# Mutations at a nanobody interface with an ABM domain protein

A surface that mixes hydrophobic and charged side chains poses a double problem: a binder must cover the nonpolar groups while compensating any charge that it takes out of water. The site examined here, spread over helices, strands and loops of an ABM domain-containing protein from the Terrabacteria group, was of this kind. The binder was a nanobody (VHH).

Target sequence: MNDVNKYAMYGKLIAHPGQRDELVQTMLEAANQLDSMEGCELYIINVSVDDPDVVWITELWRDAEAHAASLQDENVLALIRKCKPLIAGAEPIKLRPVGGKGI

Starting nanobody: QVQLVESGGGLVQPGGSLRLSCAASGFQFSNSILNWVRQPPGKGLEWVSDISGNGHKTTYVDSVEGRFTIIRDNDKKMVYLQMTSLKTEDTAVYYCAKDPEDQPFGIAYHEGQGTQVTVSS

This is the structural model for those sequences.
């Protein structure tokens, strides 16, 4: 089934120098807490091959409303708070999926 | 339309105290997470602390925990940073920032000029 109402985002996170591995471990631990979150369909934590400070998050959500509601969820907010001291910058790229394998 | 105006910085000796203030307007203050961030000389922004909209949850970067307290007053639309036991490493321009509605990390949305804190013997 194609669902053209899905919401996707590439989240770029820039770690403070030397802190990318700690950021990744913090996000992996917290991502396990998000496994049961309804509406989150994919949440992949990637490291940039070319930039040793950069982490990319690949996100897919049932719809934009589910993503917006996640930013009010206590578990999501706890994840954000644990990561804040490790992050020097963040750059979200919002995407609208139009089809493809896995959706 | 979002306005965040910082004040209360100054020059203090190590071990001293300051209270920073941030006056907010142009958004739903009581629904927003507010943050303090700082920029030490020659460095990028560092996140310092946040406080939930109702004020019940606060977090701090490890280096300031136990020394700094973030406080909000939703009636006056103010957030404060009470700093004690200041160290030379706390020298920075301090900004307040709100978390964005559509981005998870709030340091990208500070709009004010900041307030300078200098800790020097």
């Amino acid at each position: 089934m194609n669902d053209v109402n899905k919401y996707a985002m590439y989240g770029k996170l820039i770690a403070h120098p030397g802190q990318r591995d700690e950021l990744v471990q913090t996000m992996l631990e917290a991502a396990n807490q998000l496994d049961s979150m309804e509406g989150c369909e994919l949440y992949i934590i990637n490291v940039s091959v070319d930039d040793p400070d950069v982490v990319w998050i690949t996100e897919l959500w049932r719809d934009a409303e589910a993503h917006a509601a996640s930013l009010q969820d206590e578990n999501v907010l706890a994840l954000i708070r644990k990561c804040k001291p490790l992050i020097a910058g963040a750059e979200p790229i919002k995407l609208r999926p139009v089809g493809g394998k896995g959706i | 339309q979002v306005q965040l105006v910082e004040s209360g910085g100054g020059l203090v000796q190590p071990g001293g105290s300051l209270r920073l203030s941030c006056a907010a307007s142009g958004f739903q203050f009581s629904n927003s997470i507010l943050n303090w961030v700082r920029q030490p000389p020659g460095k990028g922004l560092e996140w310092v602390s946040d406080i939930s909209g109702n004020g019940h949850k606060t977090t701090y970067v490890d280096s300031v925990e136990g020394r700094f307290t973030i406080i909000r007053d939703n009636d006056k639309k103010m957030v404060y940073l009470q700093m004690t036991s200041l160290k030379t490493e706390d020298t920075a321009v301090y900004y307040c920032a709100k978390d964005p509605e559509d981005q998870p990390f709030g340091i990208a949305y500070h709009e004010g000029q900041g307030t300078q804190v200098t800790v020097s013997s």

All structures and binding outcomes were computational predictions, and none was measured. Each variant was made from, and compared with, the best design up to that point, called the reference. All mutations were in the nanobody, and residues were numbered sequentially along each chain, without an antibody numbering scheme.

## 1. D99S/F105P/I107V

D99S/F105P/I107V scored far below the starting design, which remained the reference. Binder Asp99 had formed a salt bridge with target Lys84, and binder Phe105 had rested against target Leu13, Ile80, Cys83 and Ile87, while Ile107 of the binder made little contact. The variant could not be placed reliably. Losing either the charge or the aromatic ring could have been responsible.

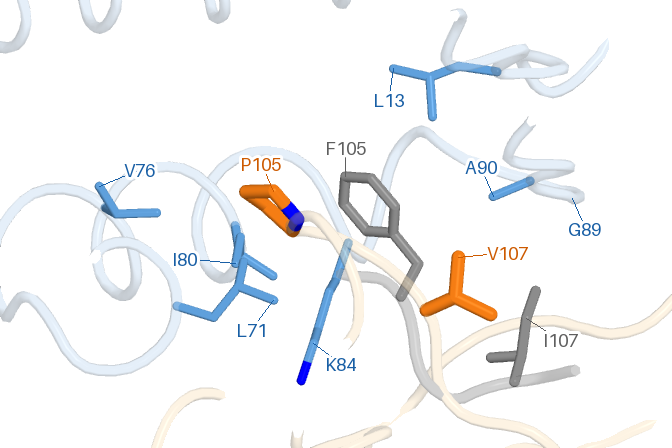
F105P/I107V, with the variant laid onto the earlier pose near target Leu13, Ile80 and Lys84, showing old side chains in gray, new ones in orange and target residues in blue. In every panel, a dashed line is a polar contact in that particular model; the text follows the consensus of the predictions, so the two can differ.

## 2. S52E/D102E

S52E/D102E ranked about level with the reference and was not kept. Binder Ser52 had only grazed target Arg81, whereas glutamate formed a salt bridge with it. Binder Glu102 preserved the packing and salt bridge with target Lys94 and added a backbone hydrogen bond to target His67. The cost of desolvating and ordering longer side chains may have offset these gains.

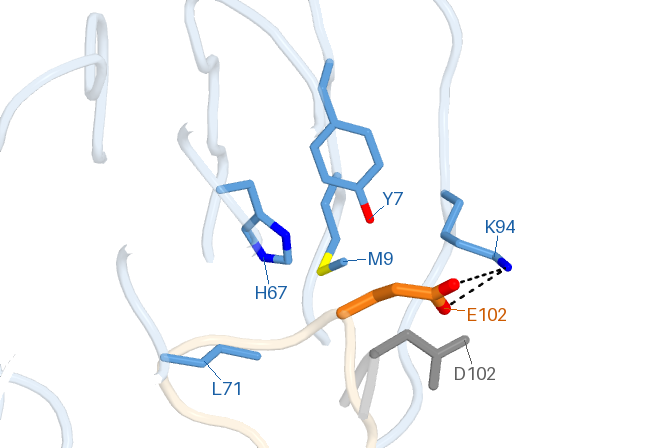
D102E with target His67, Leu71 and Lys94.

## 3. T59R/E101R/P104A

The predicted effect of T59R/E101R/P104A was strongly negative. Binder Thr59 and Pro104 had lain against target Arg81 and Ile80, respectively, and binder Glu101 had brushed target Leu71. No dependable binding mode emerged for the variant. Added positive charge near a basic surface and loss of the rigid proline were both plausible causes.

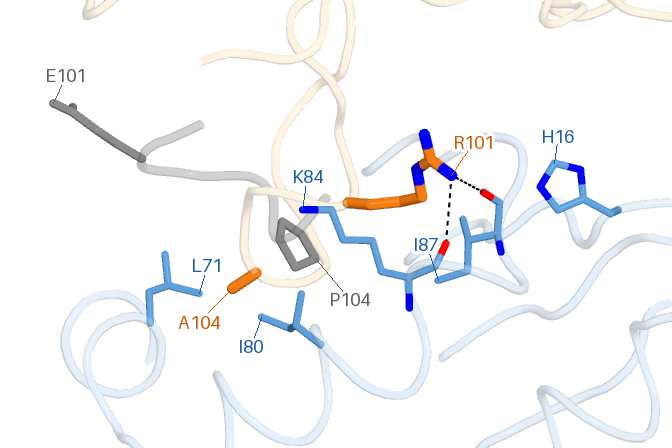
P104A/E101R with target Leu71, Ile80 and Lys84.

## 4. S52D

S52D was computed to be favorable and became the reference. Like the serine before it, binder Asp52 made only marginal contact with target Arg81, but binder Lys57 gained a backbone hydrogen bond to that arginine. The benefit therefore appeared indirect, perhaps arising from a small adjustment of the loop.

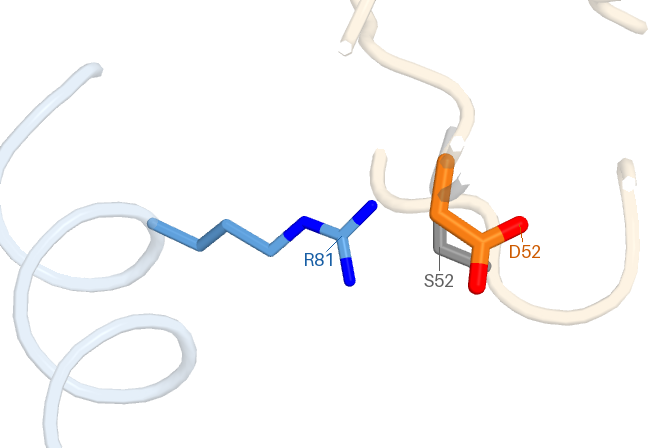
S52D with target Arg81.

## 5. D50Y/E101M/Q103Y

D50Y/E101M/Q103Y ranked far lower than the reference. Binder Asp50 had formed salt bridges with target Arg81 and Lys84, binder Gln103 had leaned on target Pro92, and binder Glu101 had been peripheral. The variant had no well-defined placement. Exchanging a compact acid for a bulky neutral ring at position 50 was a likely cause, although it was not tested alone.

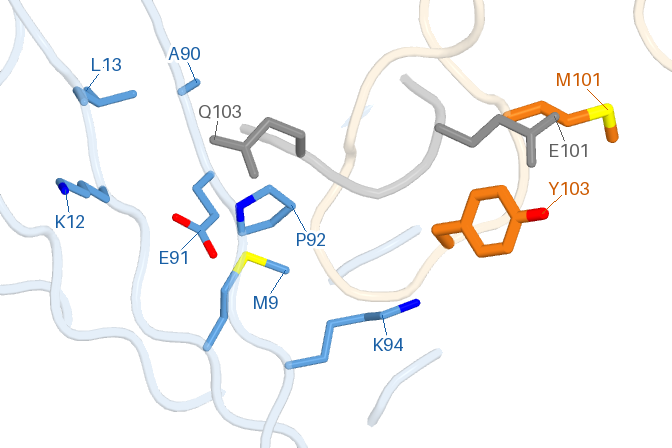
Q103Y/E101M, with the variant laid onto the earlier pose near target Met9, Pro92 and Lys94.

## 6. I51L/D99I/F105N

I51L/D99I/F105N was computed to be highly unfavorable. It removed the acid at binder position 99 that had paired with target Lys84, and put a polar amide where binder Phe105 had met target Leu13, Met27, Ile80, Cys83 and Ile87. No reliable complex was predicted. Either change seemed a likelier cause than the conservative replacement of binder Ile51, which had scarcely reached target Arg81.

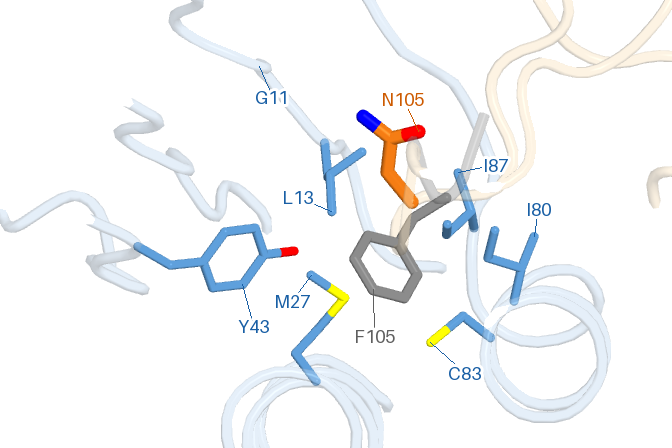
F105N with target Leu13, Met27, Ile80, Cys83 and Ile87.

## 7. D52W/G106T

D52W/G106T scored far below the reference. Binder Asp52 and Gly106 had made only glancing contact with target Arg81 and Ala90, respectively, so lost contacts did not explain why the variant lacked a clear pose. Tryptophan may have been too large, or the loop may have needed the backbone freedom of glycine.

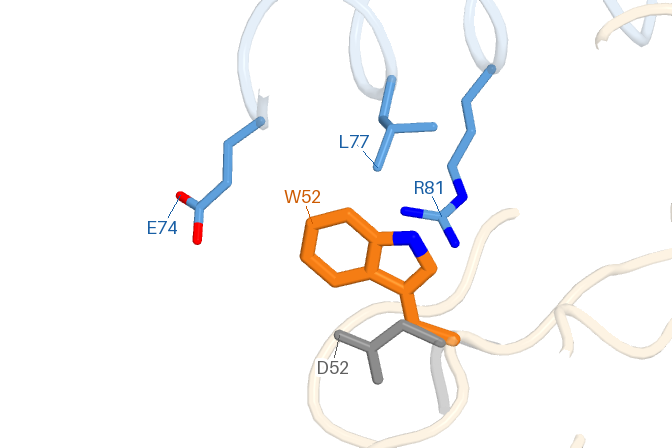
D52W with target Glu74, Leu77 and Arg81.

## 8. Q103L/I107Y

Q103L/I107Y ranked higher, and both mutations were carried forward. Binder Leu103 kept the contact that glutamine had made with target Pro92 and also reached target Lys94. Binder Tyr107 exchanged the isoleucine's contact with target Ile87 for packing against target Lys84 and a hydrogen bond to its backbone. Proline rings and lysine methylenes offer nonpolar surface, which probably suited the new side chains, but their contributions were not separated.

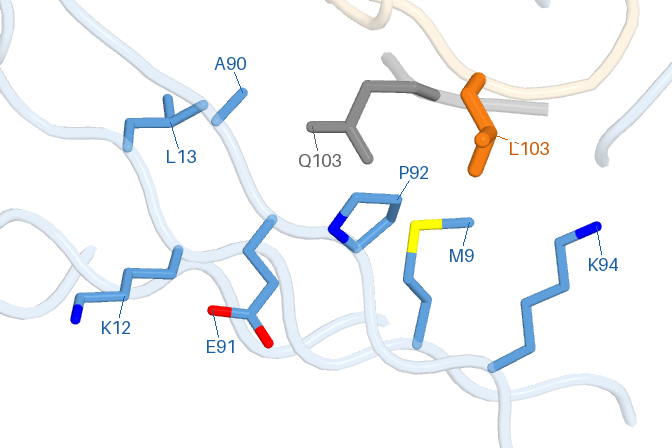
Q103L with target Glu91, Pro92 and Lys94.

## 9. I33F/F105G

The predicted effect of I33F/F105G was negative. Binder Phe33 settled against target Leu77 and Arg81, where isoleucine had made little contact, but binder Gly105 left the hydrophobic patch around target Ile80 largely uncovered. Binder Tyr107 also lost its hold on target Lys84. New packing of binder Asp102 against target Lys94, and of binder Leu103 against target Gly11 and Glu91, apparently did not compensate for the missing ring.

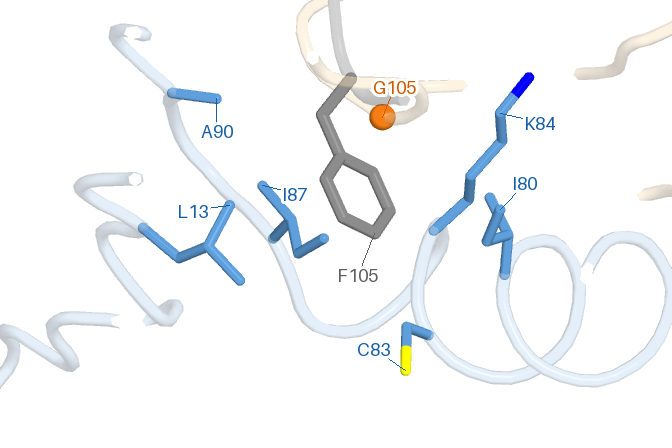
F105G with target Leu13, Ile80, Cys83 and Ile87.

## 10. I33F/F105G/A108L

I33F/F105G/A108L also scored below the reference. Binder Leu108 extended the alanine's contact with target Gly89 to Ala90, binder Phe33 again met target Leu77 and Arg81, and binder Asp50 gained packing against target Lys84. Binder Gly105, however, only skimmed the surface. Extra contact around the hydrophobic patch seemed a poor substitute for filling it.

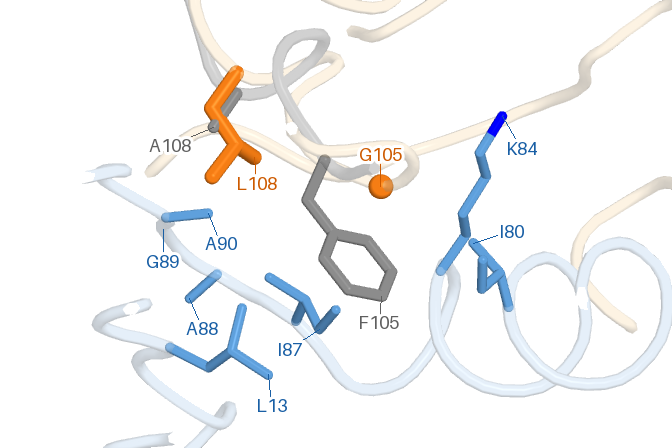
F105G/A108L with target Ile80, Ile87, Gly89 and Ala90.

## 11. K57D/A108L

K57D/A108L scored above the reference and replaced it. Binder Asp57 retained the backbone hydrogen bond to target Arg81 and added packing and a salt bridge, presenting an opposite charge where lysine had presented a like one. Binder Leu108 again covered target Gly89 and Ala90, although binder Tyr107 lost its hydrogen bond to target Lys84. The charge reversal, the broader packing or both could have produced the gain.

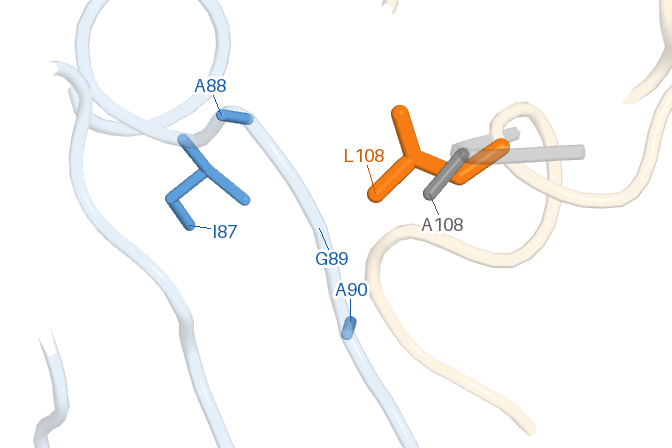
A108L with target Ile87, Ala88, Gly89 and Ala90.

## 12. T59D/F105M/Y107D

T59D/F105M/Y107D ranked far lower. Binder Thr59 had hardly engaged target Arg81 in this reference, whereas binder Phe105 had filled the hydrophobic patch and binder Tyr107 had lain along target Lys84. The variant could not be positioned with confidence, possibly because both rings were gone. Adding acids near the target's basic residues was evidently not sufficient.

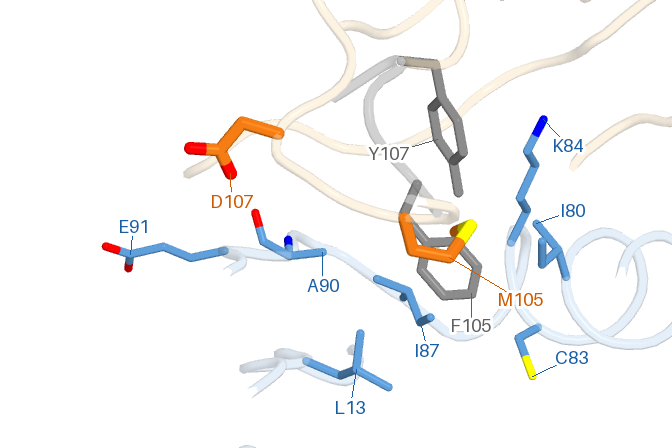
F105M/Y107D with target Leu13, Ile80, Lys84 and Ile87.

## 13. N35W/D50W

N35W/D50W was computed to be strongly unfavorable. Binder Asn35 had hydrogen-bonded to target Lys84, and binder Asp50 had paired with target Arg81 and Lys84. No credible arrangement was found with the tryptophans, which probably crowded these basic side chains while depriving them of polar partners.

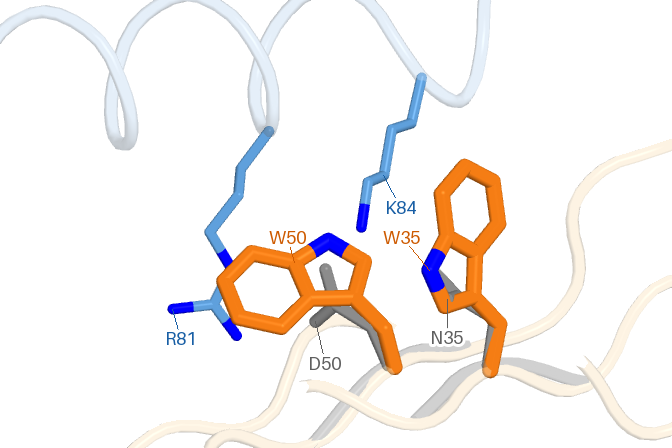
N35W/D50W, with the variant laid onto the earlier pose near target Arg81 and Lys84.

## 14. D50W/D57E

D50W/D57E had a large negative predicted effect. Binder Asp50 and Asp57 had both formed salt bridges with target Arg81, and the former also with target Lys84. The variant's placement was uncertain. Because D57E conserved the charge, and every variant lacking binder Asp50 had ranked far lower, D50W was the likelier cause, though the longer glutamate may have contributed.

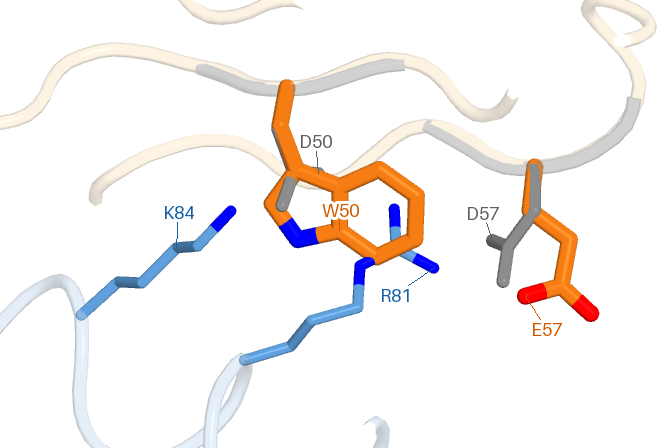
D50W/D57E, with the variant laid onto the earlier pose near target Arg81 and Lys84.

## 15. I33F/D52N/G53W

The predicted effect of I33F/D52N/G53W was positive, and this variant became the reference. Binder Ile33 had only brushed target Lys84, whereas phenylalanine lay against target Leu77 and Arg81. Binder positions 52 and 53, previously without steady contact, lightly touched target Arg81 and Leu77, respectively. An aromatic ring suits both leucine and the flat guanidinium group of arginine, so I33F offered the most visible explanation, but it was not isolated. Its earlier, unfavorable appearances had both included F105G.

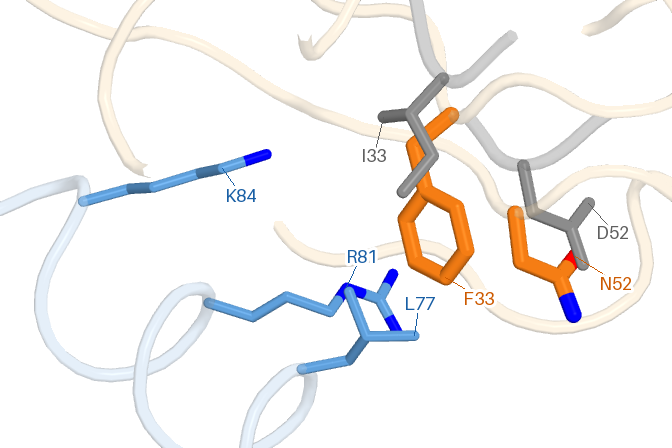
I33F/D52N with target Leu77, Arg81 and Lys84.

## 16. F105I

F105I ranked lower and was not kept. Binder Ile105 maintained contact with target Ile80 and Cys83 and reached Met27, but lost target Leu13 and Ile87. Binder Tyr107 moved from target Lys84 to Ala90, binder Leu108 lost its packing against target Gly89 and Ala90, and binder Asp102 gained a backbone hydrogen bond to target Tyr7. This single mutation suggested that hydrophobicity alone was insufficient, and that the shape of the ring helped to seat the surrounding loop.

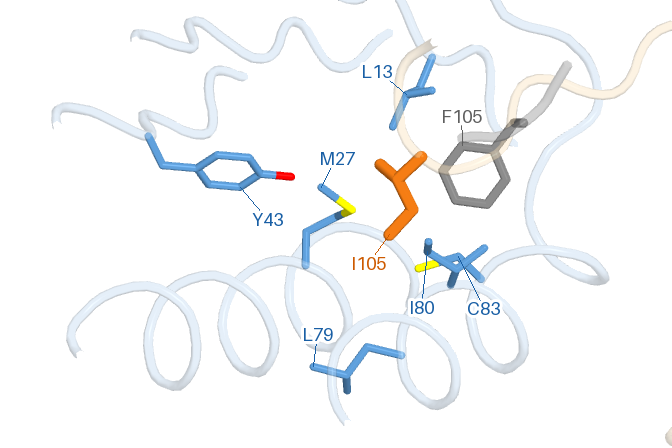
F105I, with the old binder laid onto the new pose near target Leu13, Met27, Ile80 and Cys83.

## The best design and what the predictions favored

Variant 15 was the best design overall, carrying I33F/S52N/G53W/K57D/Q103L/I107Y/A108L relative to the start. It ranked far higher than the starting nanobody, and its interface was predicted with moderate confidence.

Final nanobody: QVQLVESGGGLVQPGGSLRLSCAASGFQFSNSFLNWVRQPPGKGLEWVSDINWNGHDTTYVDSVEGRFTIIRDNDKKMVYLQMTSLKTEDTAVYYCAKDPEDLPFGYLYHEGQGTQVTVSS

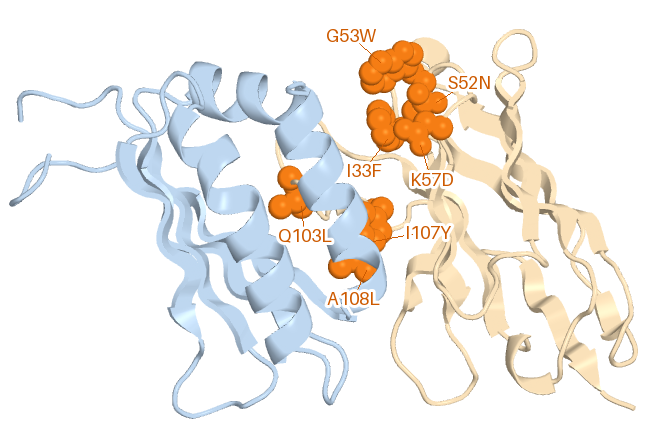
The whole final complex, with the target in pale blue, the binder in pale orange and side chains that differ from the start as orange spheres.

The predictions favored compact polar partners for target Arg81 and Lys84. On the binder, Asp50 paired with both, Asp57 with the arginine, and Asp99 and Asn35 with the lysine, while Asp102 separately engaged target Lys94. They also favored phenylalanine at binder position 105, against target Leu13, Ile80, Cys83 and Ile87. Every variant that replaced it ranked lower, although only F105I tested the position alone.

Around this core, the higher-ranking designs placed aromatic or aliphatic side chains on the target: binder Phe33 on target Leu77 and Arg81, binder Leu103 on target Pro92, binder Tyr107 on target Lys84, and binder Leu108 on target Gly89 and Ala90. Each was supported only in combination. Among unchanged binder residues, Trp47 and Val61 covered target Pro85, Pro104 met target Leu71, and Tyr109 hydrogen-bonded to the backbone of target Ala90.

The predictions argued against replacing binder Phe105 and, on the evidence of combined mutations, against bulky rings at binder positions 35 and 50 or loss of the acid at 99. Additional contacts did not guarantee a higher rank. The favored pattern kept the charge pairs and the central aromatic ring intact and extended the packing around them.